# Reading a nanobody interface, mutation by mutation

The target is a GSKIP domain-containing protein from Rhodotorula.

Target sequence: MPSTFAAGELEQALSEIPWGIRTHQLLPDDPSTPSAARAEIALLDDDESAVSVACAESGWAIVGSRGRCMKPGRSFDTLDDLLLAISPAFETARINKLMEKLAGVAQERGERAHDLHDEGPEAAHAP

Starting nanobody, numbered sequentially rather than by an antibody scheme: QVKLQESGGGLVQPGGSLRLSCASSVPLSNFPANGWYRQAPGKQRELVAGIHSSGITDYADSVKGRFTISRDDAKNTVFLQMNSLTTEDTAVYYCNAIRRRGGRDYFYWGQGTQVTVSS

Modelled complex:
Amino acid sequence: MPSTFAAGELEQALSEIPWGIRTHQLLPDDPSTPSAARAEIALLDDDESAVSVACAESGWAIVGSRGRCMKPGRSFDTLDDLLLAISPAFETARINKLMEKLAGVAQERGERAHDLHDEGPEAAHAP
Amino acid sequence: QVKLQESGGGLVQPGGSLRLSCASSVPLSNFPANGWYRQAPGKQRELVAGIHSSGITDYADSVKGRFTISRDDAKNTVFLQMNSLTTEDTAVYYCNAIRRRGGRDYFYWGQGTQVTVSS
């Protein structure tokens, strides 16, 4: 089993981006990298494209792909950065989400920016 | 510690123009999205213009064709060019930036700059 930390990080990241992918599936442990958690992500780009990713303390890496050739061994700080690098459809979906968030933030109570941190996408509830 | 500083507000006659600047303490590459907002006395704050780092923009209907949002990454500054101003444009104008960090979006407000359109 991957560490509970890596599995938790993987699940959390996937839960935050359902709007930007077709589906995902957790993958079995890889004995050669027992500390990493893995998932396959079906991309919005087309019916055949998917990427397999690994989440570990060192970050996110592409460990396989289907439908499109993608070099393994690239490392990313976040799942978003990984998907932005390989999925034009994710990029389009992300743009739409950010423009929605700009409109939504207008109604939040104002504090000075350096005194306020949004807790992430809580204010970006689906309509 | 992201800081946003608006400037360029002031008093202007109807029909006039102003250019607002929002200077950032960090490179604009940190911001996938930026916005200009305004709040008139007794009114709710509203989005006036938004810009994505790709260059895609959006505008409130009340300002389309008169206002232009832009960003200059070399100057770490987001601009709002306001033309054909009317008294209904009188408000405090705020800039906002969305920063992506660790897969999460955080937003930051400037302190605002007053724009007054008066004869």

Nothing here has been tested at the bench: all structures and effects on binding are computed.

## 1. Positions 32, 102 and 108

The binder takes methionine in place of Pro32 (CDR1), and asparagine and tryptophan in place of Gly102 and Tyr108 (CDR3). Pro32 grazes target Leu98, Gly102 grazes target Thr78, and Tyr108 has no lasting contact. Is this candidate predicted to bind more strongly or weakly than the reference, our best design so far?

More weakly. No reliable binding arrangement emerges, and such sparse contacts do not explain why.

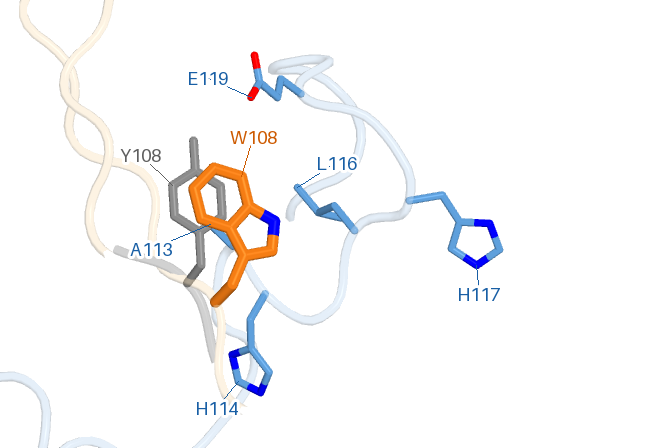
Tryptophan in place of Tyr108 near target His114 and Leu116, with the old side chain gray, the new orange and target residues blue. Each close-up shows one of several predicted models, with close polar atoms joined by dashes; some don't hold up in repeat predictions, and the text doesn't count them.

## 2. Positions 35 and 98

Try glutamine in place of Gly35 (CDR1), which brushes target Leu102, and phenylalanine in place of Ile98 (CDR3), which rests against target Leu98 and Leu102. Does this enhance predicted binding?

No, it reduces it greatly. The complex becomes uncertain, perhaps because the larger side chains crowd the target's helix.

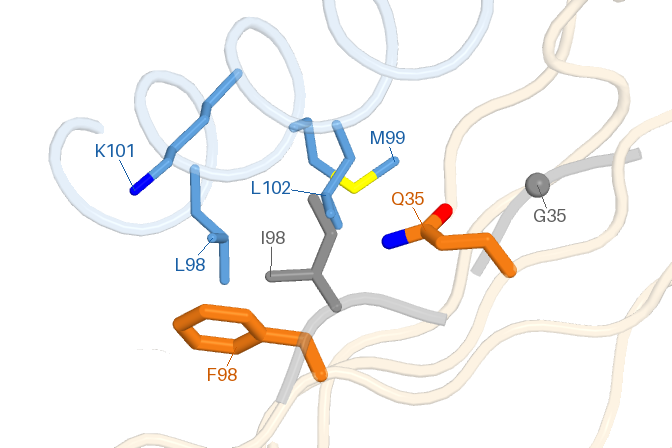
Phenylalanine 98 and glutamine 35 with target Leu98 and Leu102.

## 3. Positions 32, 98 and 107

Now take aspartate in place of Pro32, serine in place of Ile98 and methionine in place of Phe107. Pro32 skims target Leu98, Ile98 meets both leucines, and Phe107, in CDR3, leans on target Val105 and Leu116. What is the net predicted effect?

A large loss, with no dependable placement. Small, polar serine may leave the leucines uncovered, though any of the three mutations could contribute.

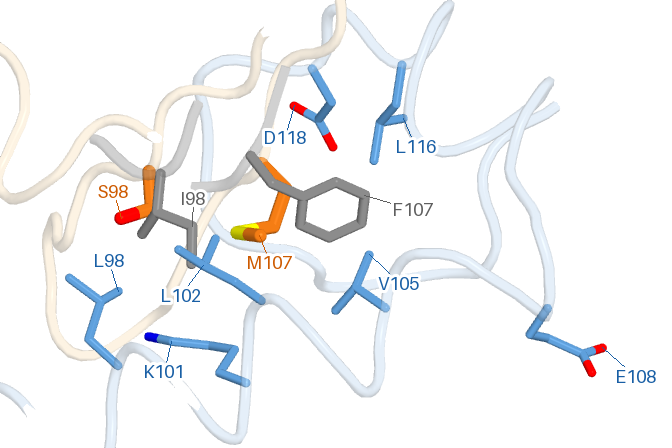
Methionine 107 and serine 98 with target Leu98, Leu102 and Val105.

## 4. Position 107

What should we expect from isoleucine in place of Phe107 alone, replacing the ring that lies against target Val105 and Leu116?

Binding is expected to improve, and this candidate becomes the reference. Ile107 keeps target Val105 and trades Leu116 for Lys101. A compact, branched hydrocarbon probably fits this helical surface better.

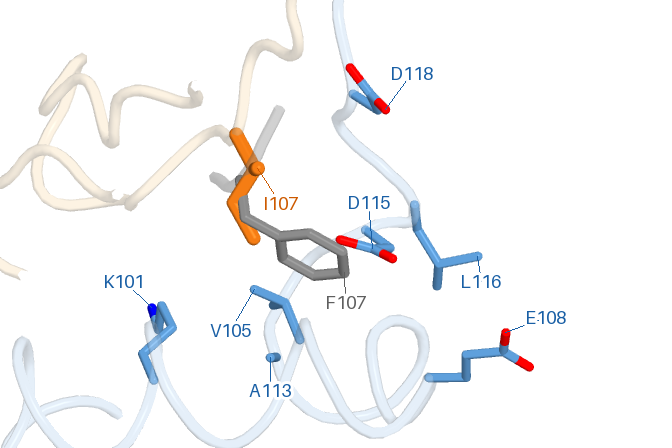
Isoleucine 107 with target Lys101, Val105 and Leu116.

## 5. Positions 35, 50 and 56

Consider methionine in place of Gly35 and, in CDR2, alanine and leucine in place of Gly50 and Ile56. Both glycines brush target Leu102, Gly50 also brushes Met99, and Ile56 contacts target Ile95. Is the predicted binding stronger or weaker?

Weaker. The binder docks differently, with Met35 and Ala50 against target Met99 and Leu56 only grazing target Thr92. Filling the space above the glycines may displace the helix.

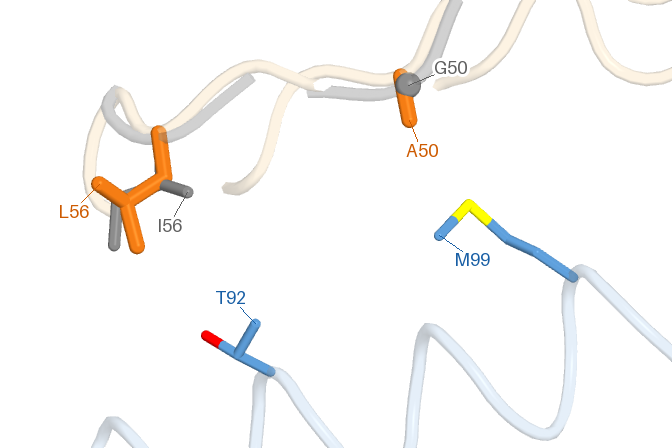
Alanine 50 and leucine 56 with target Thr92 and Met99, the old binder overlaid on the new pose.

## 6. Position 57

Thr57, in CDR2, only skims target Met99. Does lysine in place of Thr57 enhance binding in the model?

No, predicted binding is about unchanged, and the reference stays. Lysine skims Met99 too, so its charge probably finds no partner.

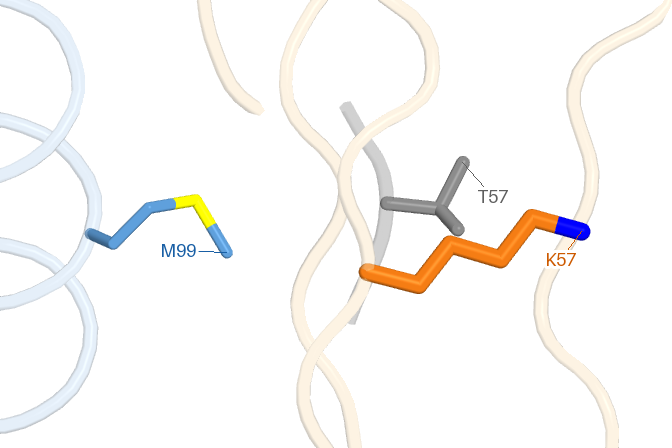
Lysine 57 with target Met99.

## 7. Positions 35, 105 and 106

Next come tryptophan in place of Gly35, beside target Leu102, and, in CDR3, glutamate and asparagine in place of Asp105 and Tyr106. Asp105 forms salt bridges with target Arg94 and Lys101, while Tyr106 holds no steady contact. What net effect is predicted?

A large loss, without a trustworthy complex. Glutamate preserves the charge, so tryptophan's bulk is a plausible cause, although it is not tested alone.

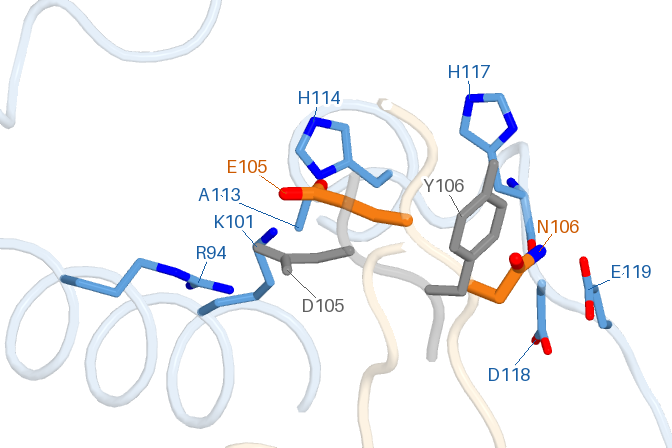
Glutamate 105 and asparagine 106 with target Arg94, Lys101 and His114, overlaid on the earlier design's pose.

## 8. Positions 51, 58 and 99

This candidate has valine in place of Ile51 and glycine in place of Asp58, both in CDR2, plus glutamate in place of Arg99 in CDR3. The first two original residues graze target Met99, Ile51 also grazes Leu102, and Arg99 has no regular partner. What is the expected effect?

Enhanced binding is expected, and all three mutations enter the reference. Val51 and Gly58 touch lightly, and Glu99 stays unengaged, but the binder shifts. Its Leu47 gains target Met99 and its His52 trades target Ile95 for Arg94 and Leu98, while its Pro32 and Ile98 lose Leu98. Removing bulk and charge beside a greasy helix may allow better seating, though the credit is shared.

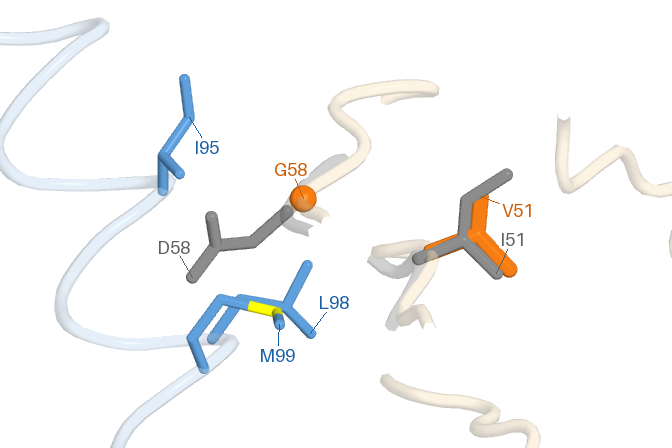
Valine 51 and glycine 58 with target Ile95, Leu98 and Met99, the old binder overlaid on the new pose.

## 9. Positions 50, 105 and 106

Put glutamine in place of Gly50, proline in place of Asp105 and histidine in place of Tyr106. Gly50 brushes target Leu98, Met99 and Leu102, Asp105 pairs with target Lys101, and Tyr106 skims target His114 and Asp115. Is the candidate predicted to be stronger or weaker?

Far weaker, with no convincing placement. Proline cannot make the salt bridge, and glutamine may crowd the helix.

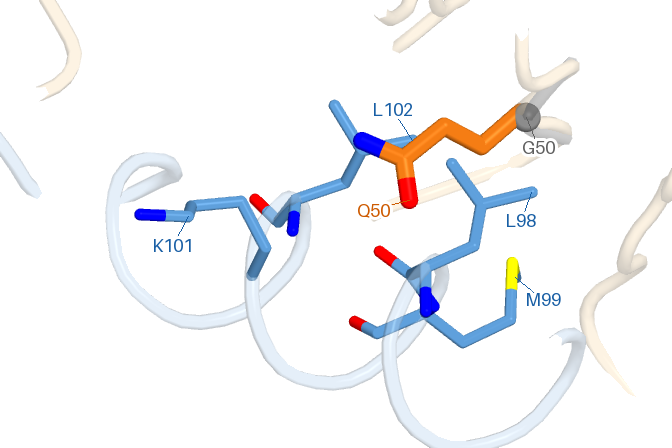
Glutamine 50 with target Leu98, Met99 and Leu102, overlaid on the earlier design's pose.

## 10. Positions 34, 54 and 56

Take valine in place of Asn34 (CDR1), tyrosine in place of Ser54 (CDR2) and leucine in place of Ile56. Asn34 grazes target Leu102, Ser54 grazes target Leu84, and Ile56 nestles among target Leu84, Glu91, Arg94 and Ile95. Is predicted binding enhanced?

No, it falls sharply. Tyr54 gains target Asp80 and Leu84, but Leu56 loses Leu84 and the binder shifts. Its framework Arg45 loses hydrogen bonds to target Ala106 and Gln107, so local gains may come at a distant cost.

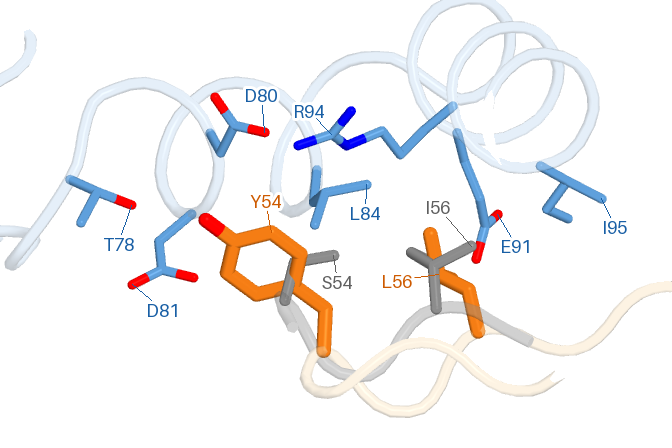
Leucine 56 and tyrosine 54 with target Asp80, Leu84 and Ile95.

## 11. Position 56

What is the net predicted effect of threonine in place of Ile56 alone, amid target Leu84, Glu91, Arg94 and Ile95?

A large loss, and the docking becomes uncertain. Threonine keeps the branching but is smaller and carries a hydroxyl, which suggests this site needs a nonpolar side chain.

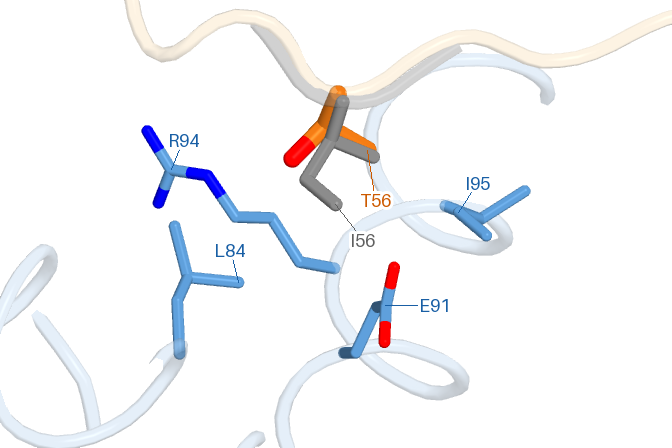
Threonine 56 with target Leu84, Glu91, Arg94 and Ile95.

## 12. Positions 54 and 96

Ser54 brushes target Leu84, and Asn96, in CDR3, brushes target Leu102 and Val105. What do we expect from arginine in place of Ser54 with aspartate in place of Asn96?

Greatly diminished binding is expected, and no reliable complex appears. Arginine may be too bulky, or aspartate's charge may be costly beside hydrophobic residues.

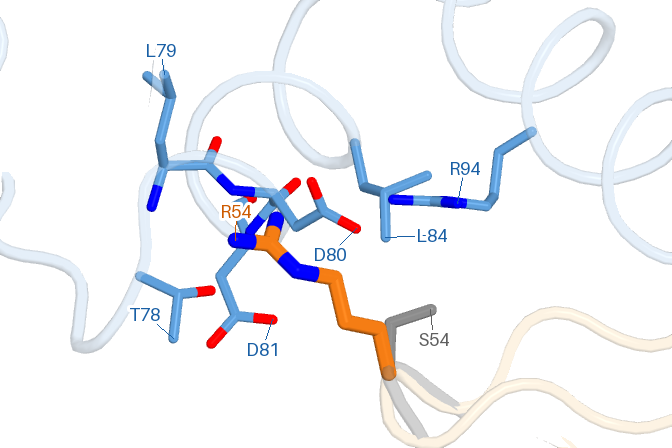
Arginine 54 with target Asp80, Leu84 and Arg94, overlaid on the earlier design's pose.

## 13. Positions 56 and 103

Now try valine in place of Ile56, which contacts target Leu84, Glu91, Arg94 and Ile95, with proline in place of Gly103, a CDR3 residue without steady contacts. Is the prediction stronger or weaker binding?

Stronger, and the reference adopts both mutations. Val56 keeps all those partners but Glu91, and as the binder shifts, its Asp105 settles against target Lys101. Valine is about threonine's size but nonpolar, while proline may stiffen the loop without touching the target. Either could supply the gain.

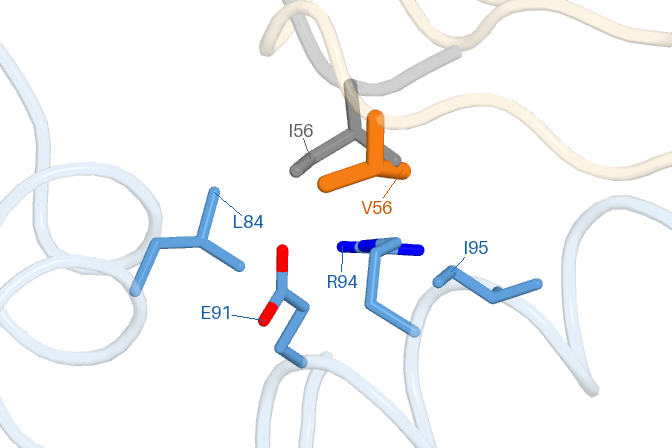
Valine 56 with target Leu84, Glu91, Arg94 and Ile95.

## 14. Positions 51, 52 and 54

Here CDR2 takes serine in place of Val51 and tyrosines in place of His52 and Ser54. Val51 skims target Leu98 and Leu102, His52 rests on target Arg94 and Leu98, and Ser54 lightly touches target Asp80, Asp81, Leu84 and Arg94. Does predicted binding improve?

No, it drops steeply. Tyr52 retains only Leu98, Tyr54 finds no lasting partner, and the binder's Val56 loses target Leu84 and Arg94. The larger rings may unseat the loop.

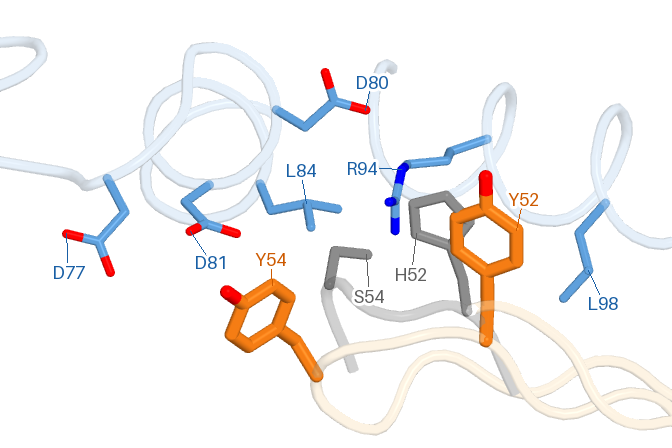
Tyrosines 52 and 54 with target Leu84, Arg94 and Leu98.

## 15. Position 58

Gly58 just brushes target Ile95, Leu98 and Met99. What net effect is predicted for methionine in place of Gly58?

A large loss. Methionine does contact target Met99, but the binder shifts: its His52 and Val56 lose target Arg94, Val56 also loses Leu84, and its Arg100 approaches the like-charged Arg94. As in candidate 8, glycine fares better, probably because it leaves room.

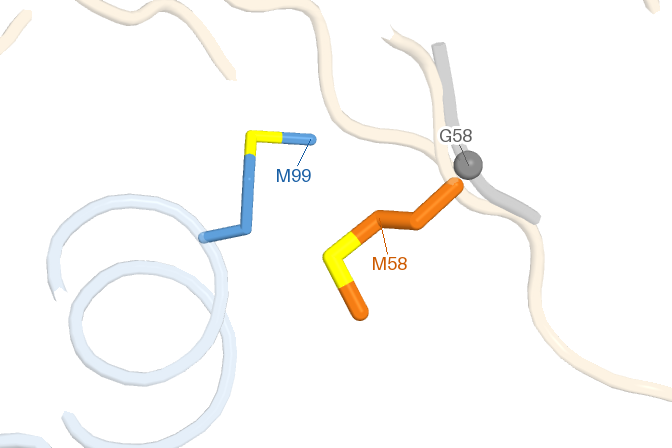
Methionine 58 with target Met99, the old binder overlaid on the new pose.

## 16. Position 101

Arg101, in CDR3, makes no steady target contact. What is the expected effect of histidine in place of Arg101?

Essentially none is expected, so the reference stays. Histidine is equally unengaged, suggesting that this position contributes little.

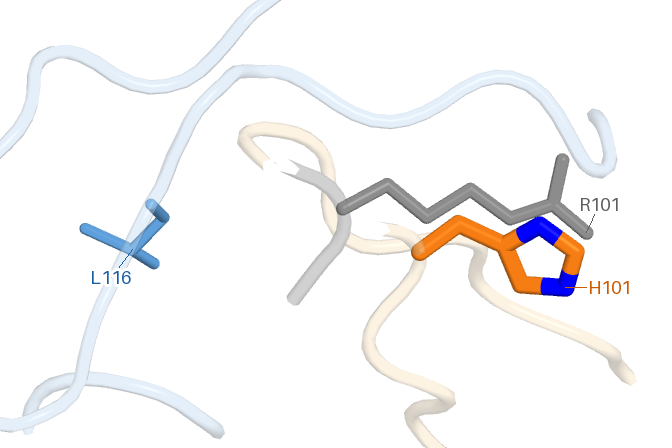
Histidine 101 with target Leu116.

## What this target wants

The best design is candidate 13, carrying Val51, Val56, Gly58, Glu99, Pro103 and Ile107. It has a confidently modelled interface and is predicted to bind far better than the start.

Final sequence: QVKLQESGGGLVQPGGSLRLSCASSVPLSNFPANGWYRQAPGKQRELVAGVHSSGVTGYADSVKGRFTISRDDAKNTVFLQMNSLTTEDTAVYYCNAIERRGPRDYIYWGQGTQVTVSS

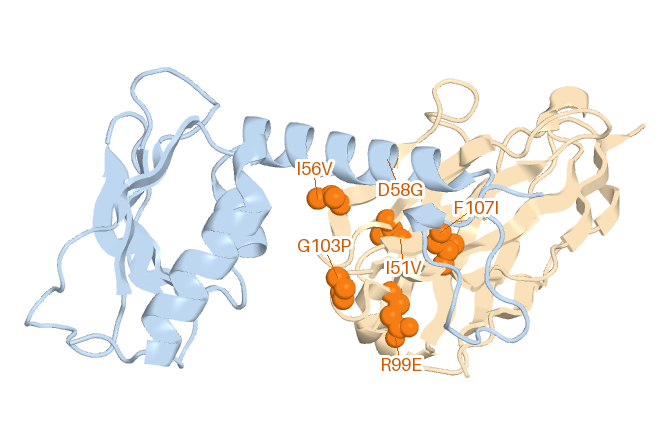
The final complex, with the target pale blue, the binder pale orange and side chains that differ from the start as orange spheres.

The predictions favor compact, nonpolar side chains along the target's helix: binder Val56 against Leu84 and Ile95, Ile98 against Leu102, and Ile107 against Val105. They also favor keeping binder His52 against target Arg94 and Leu98, and a negative Asp105 paired with target Lys101.

The binder's framework carries the rest. Leu47 covers target Met99, Leu102 and Ala103, Trp109 meets Ala106, and Gln44 meets Gln107. Tyr37 hydrogen-bonds to the backbone of target Leu102, and Arg45 to that of Ala106 and Glu108.

The predictions disfavor polarity at binder position 56 and bulk at 58, each tested alone. Enlarging positions 35, 50 or 54 also accompanies predicted losses, though only in combinations. On this surface, an added contact seems worthwhile only if the rest of the binder stays seated.